# Mutating a nanobody against UPF0225 protein IL1783

A lone glutamate sits among aromatic side chains in the site studied here on UPF0225 protein IL1783, from Gammaproteobacteria. All structures and binding effects below are computed, and none has been measured.

Target: MKLSEPCPCGLDKTYQHCCYPYHNGESLASSPEALMRSRYSAFVGRLAGYLEATWHSSYRPAFLDLSDSPNWLKLQVISSSVDQNKGQVHFRAFYRDGDDIAFMEEKSDFIFEDGKWYYLTGQTT

Starting nanobody: QLQLVESGGGLVQAGGSMRLSCAASGTVNFNEMGWHRQAPGKQRELVAKIRDGRTEYDDSVKGRFTISRDNTKNTVYLQMNSLKVEDTAVYYCAAKLDSIDKSTYWGQGTQVTVSS

Numbering runs sequentially along each chain, rather than by an antibody scheme. The binder starts with CDR3 supplying most of the interface, joined by CDR1 and the N-terminus. Every mutation is in the binder, and each mutant is built from and compared with the best design so far.

## S99->K + D101->L

S99->K + D101->L is predicted to impair binding severely. In the starting CDR3, S99 grazes target E106 and G122, while D101 lies against target F43 and W55 and hydrogen-bonds to Y119. The mutant cannot be placed reliably. Lysine may be too long, and leucine cannot make that hydrogen bond, but their effects are not separated.

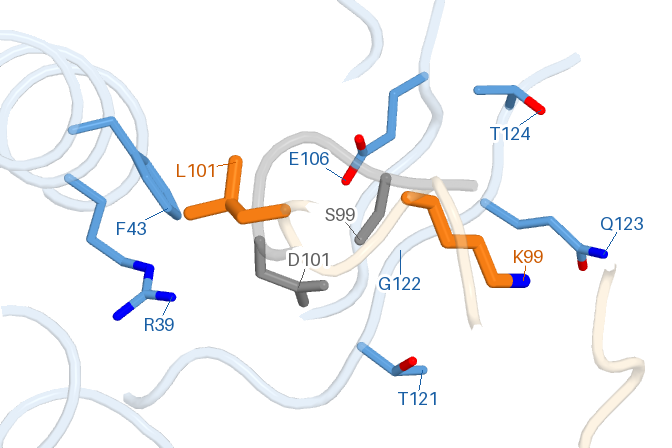
S99->K + D101->L overlaid on the earlier pose, with old side chains gray, new ones orange and target residues, including F43 and E106, blue. Only one of the repeated predictions is pictured each time, with dashes for its possible hydrogen bonds; the description keeps to bonds found in a majority of the models.

## I100->H

With I100->H, the modelled interaction gets weaker. This CDR3 isoleucine rests against target Y40, F43 and W72, with a backbone hydrogen bond to target E106. Histidine yields no trustworthy pose, perhaps because a polar ring suits this hydrophobic pocket poorly.

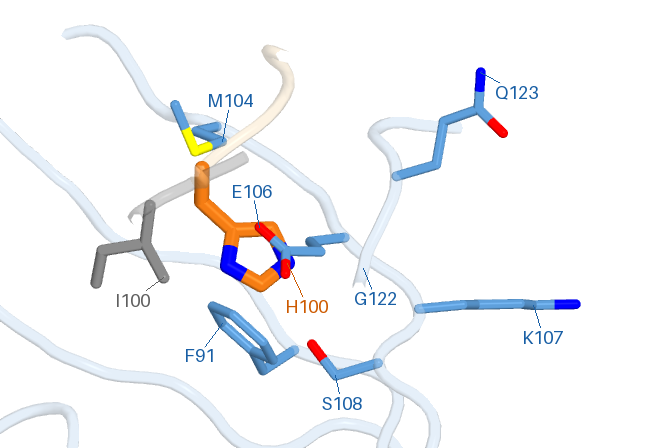
I100->H overlaid on the earlier pose, near target F91, M104 and E106.

## V28->I + I100->M

V28->I + I100->M is predicted to improve binding, and becomes the best design so far. In CDR1, I28 touches target Y59 as valine did. M100 keeps the isoleucine's contacts and also reaches target F91. Its longer, flexible chain plausibly fills the pocket better, although either mutation could contribute.

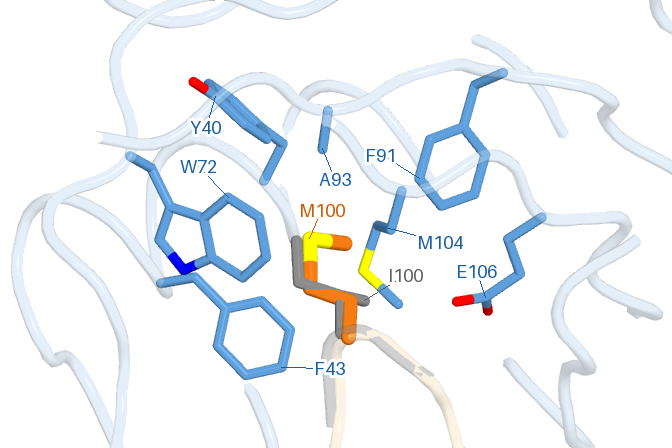
I100->M among target Y40, F43, W72 and F91.

## R54->I

R54->I is predicted to be harmless but no help, and is not kept. Neither residue at this CDR2 position makes lasting contact with the target. A few contacts appear elsewhere, including binder S103 against target W55, without shifting the outcome.

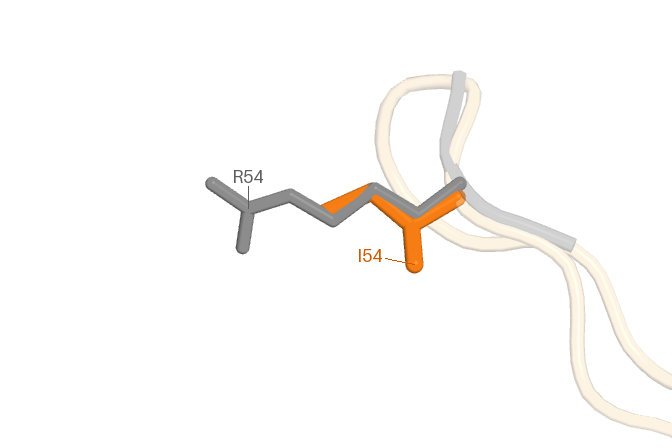
R54->I, with no target residue close enough to draw.

## N31->D + D98->N

By the model, N31->D + D98->N is far less likely to bind. Beforehand, N31 in CDR1 brushes target Q123, and D98 in CDR3 lies against target T124, their backbones hydrogen-bonded. Asparagine could in principle keep that bond, and with no dependable mutant pose, the contacts leave the loss unexplained.

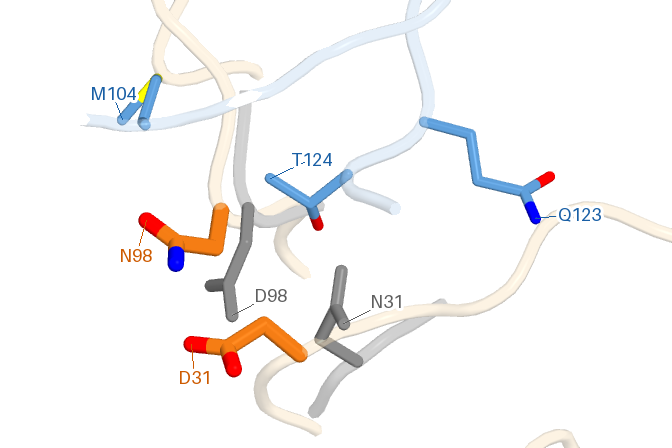
N31->D + D98->N beside target M104, Q123 and T124.

## L97->S + S99->G

The modelled interaction weakens with L97->S + S99->G. Shortening CDR3's L97 removes its contact with target Q123, while G99, like serine, hardly meets the target. Backbone hydrogen bonds from binder N29, D98 and M100 also disappear, suggesting that the smaller residues let the loop loosen.

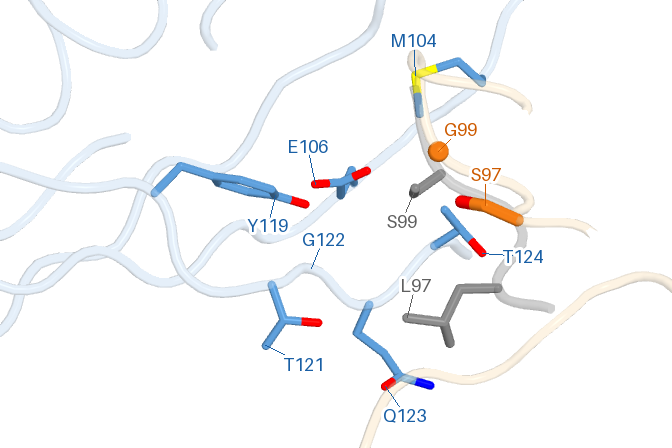
L97->S + S99->G near target E106, Q123 and T124.

## N31->D

N31->D alone is predicted to be harmful. Its faint contact with target Q123 goes, and binder Y105 leaves target P61, though binder S103 gains target W55. These shifts offer no clear cause. The loss is smaller than when D98->N accompanies it, implying that D98->N adds harm in that pair.

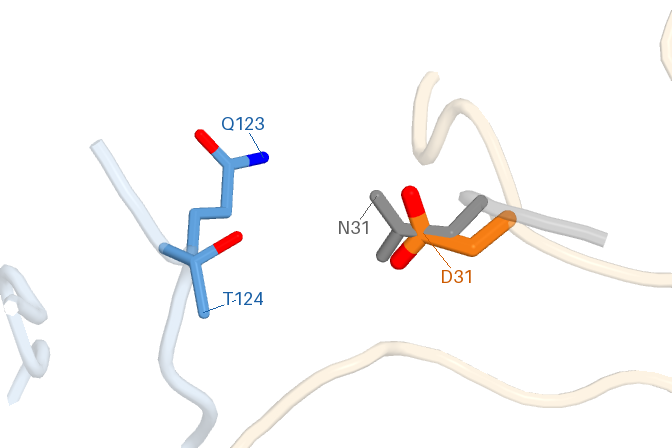
N31->D beside target Q123 and T124.

## M100->Q + K102->W

M100->Q + K102->W makes the modelled interaction much weaker. M100 had occupied the aromatic pocket, while its CDR3 neighbour K102 only skimmed target D68 and P70. No convincing pose emerges. Burying a polar amide may be costly, and the bulky tryptophan may also be hard to accommodate.

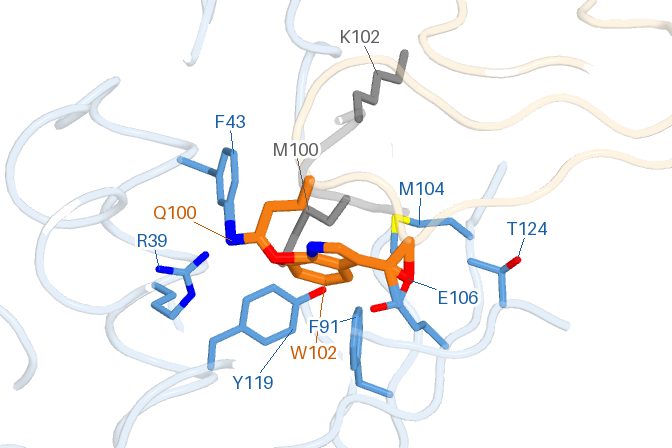
M100->Q + K102->W with target F43, F91, M104 and E106.

## S99->Y + D101->E

S99->Y + D101->E is predicted to be very harmful. In the best design so far, D101 forms a salt bridge with target R39 and a hydrogen bond with target Y119, and binder S99 lightly touches several surrounding residues. The mutant's placement is uncertain, but enlarging both side chains could crowd the loop out of the site.

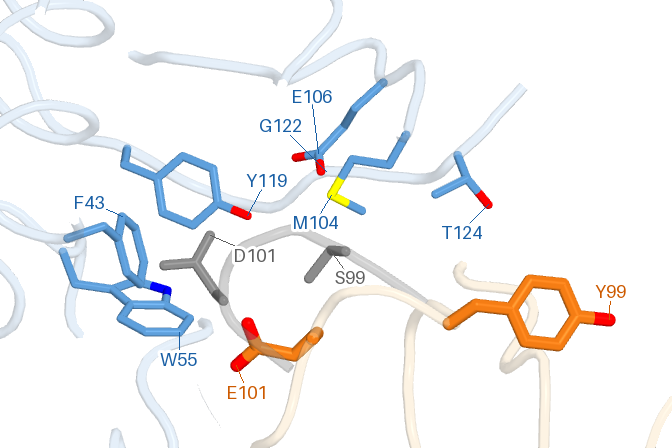
S99->Y + D101->E overlaid on the earlier pose, near target W55, E106 and Y119.

## M100->H

M100->H leaves the nanobody much less likely to bind, by the model. Methionine's contacts with target Y40, F43, W72 and F91 give way to no reliable arrangement. Histidine has now fared worse than both isoleucine and methionine, pointing to a preference for nonpolar side chains.

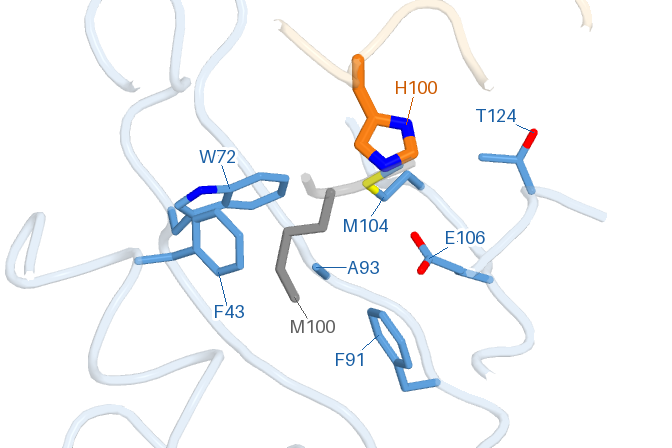
M100->H overlaid on the earlier pose, among target F43, W72 and F91.

## D101->E + Y105->F

D101->E + Y105->F is predicted to impair binding greatly. E101 keeps the aromatic contacts and the bond to target Y119, but loses the salt bridge to target R39 while staying near the like charge of target E106. In CDR3, F105 lacks the hydroxyl for tyrosine's hydrogen bond to the target Y59 backbone, and its ring contact moves from target P61 to Y59. Either loss could be responsible.

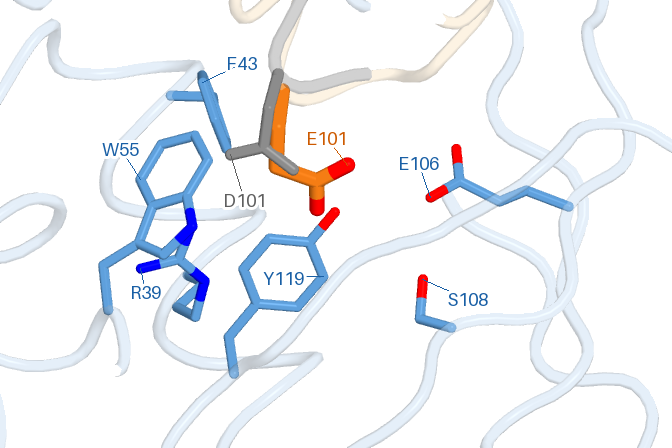
D101->E with target R39, W55, E106 and Y119.

## S99->T + D101->S

The modelled interaction gets stronger with S99->T + D101->S, and both mutations are carried forward. T99 settles against target E106 and G122, which serine only grazed. S101 replaces the salt bridge to target R39 with a hydrogen bond and keeps target W55, giving up F43 and Y119. Removing a negative charge beside target E106 may relieve repulsion. The gain comes despite binder D98 losing its backbone bond to target T124.

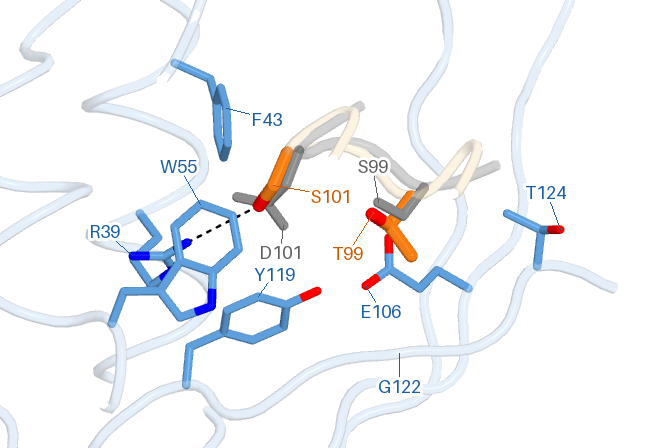
S99->T + D101->S near target R39, W55, E106 and G122.

## T99->S

The reversion T99->S is predicted to impair binding. Close contact with target E106 and G122 fades to a light touch, and a new hydrogen bond from binder Q1 to the target S57 backbone does not compensate. This isolates threonine's contribution: its extra methyl group probably fills a small gap.

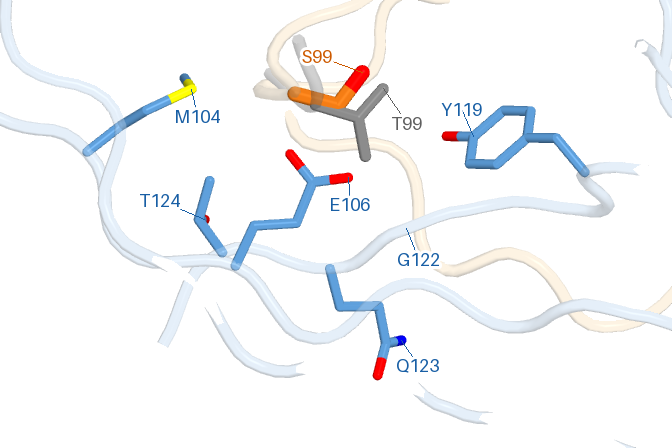
T99->S beside target E106, G122 and T124.

## S103->P

S103->P is predicted to be helpful and joins the best design so far. This CDR3 proline keeps serine's contact with target W55 and adds target P61. Binder M100 now also reaches target A93, and binder S101 meets target F43. Proline offers a nonpolar ring and restricts the backbone, which may steady the loop in a well-fitting shape.

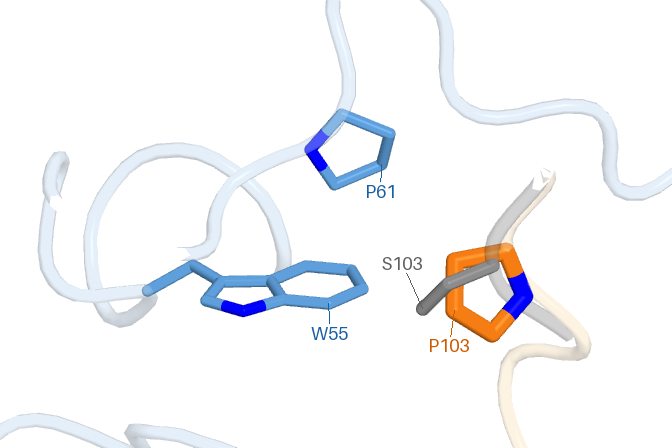
S103->P against target W55 and P61.

## N31->Q + M100->V

The model finds N31->Q + M100->V less likely to bind. Q31 loses asparagine's marginal contact with target T124. V100 retains target F43, W72, F91 and M104 but no longer reaches Y40 or A93. Valine may be too short for the pocket, though its effect is not isolated.

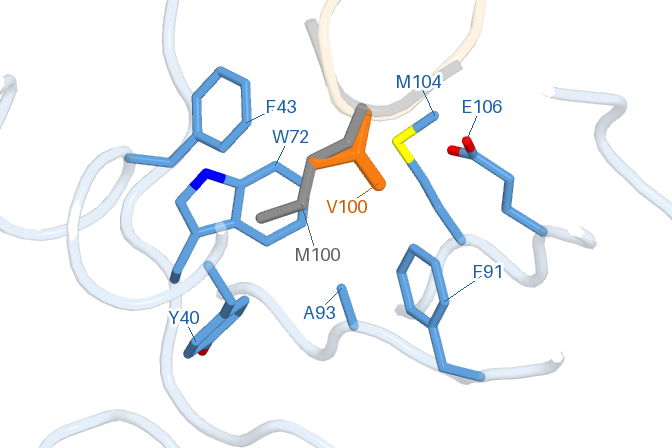
M100->V among target Y40, F43, W72, F91 and A93.

## S101->T + Y105->F

With S101->T + Y105->F, the modelled interaction becomes far weaker. T101 keeps target F43 and W55 and adds L64. Binder F105 stays on target P61 but loses both the ring contact and the hydrogen bond with target Y59. Both mutants carrying Y105->F fare badly, which casts suspicion on the missing hydroxyl, but each also changes position 101.

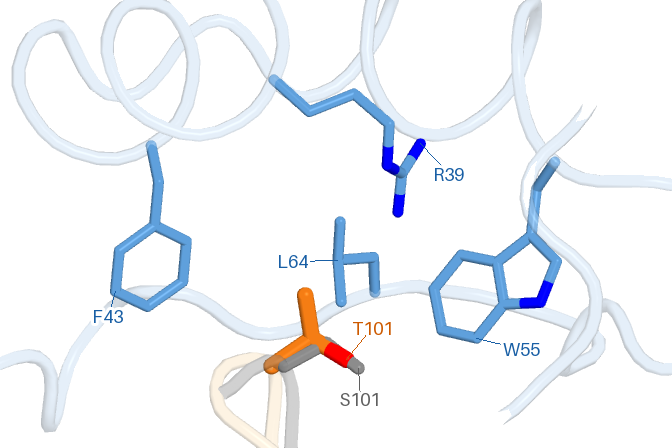
S101->T near target R39, F43, W55 and L64.

## The resulting design

The best design overall carries V28->I + S99->T + I100->M + D101->S + S103->P. It is predicted to bind far better than the start, with a confidently modelled interface.

Final nanobody: QLQLVESGGGLVQAGGSMRLSCAASGTINFNEMGWHRQAPGKQRELVAKIRDGRTEYDDSVKGRFTISRDNTKNTVYLQMNSLKVEDTAVYYCAAKLDTMSKPTYWGQGTQVTVSS

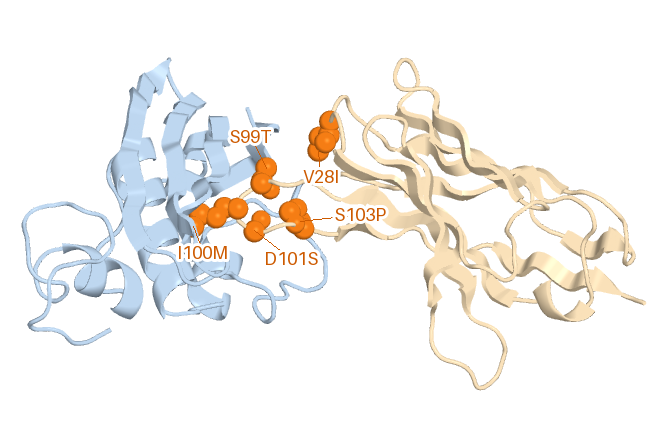
The final complex, with the target pale blue, the binder pale orange and side chains that differ from the start as orange spheres.

## What this target wants

The predictions favor a CDR3 anchored by a long, flexible, nonpolar side chain at binder position 100, with methionine reaching across target Y40, F43, W72 and F91. They favor small neighbours: threonine at 99, against target E106 and G122, and uncharged serine at 101, although serine's own contribution is not isolated. Proline at 103 suits target W55 and P61. Tyrosine at 105 hydrogen-bonds to the backbone of target Y59, a residue also touched by binder L2 and I28, while L2 pairs backbones with target S58.

The predictions disfavor histidine at binder position 100 and aspartate at 31. On the weaker evidence of paired mutations, they also argue against glutamine or valine at 100, bulky residues at 99 and 101, shrinking 97 and 99 together, asparagine at 98, and removing the hydroxyl of Y105.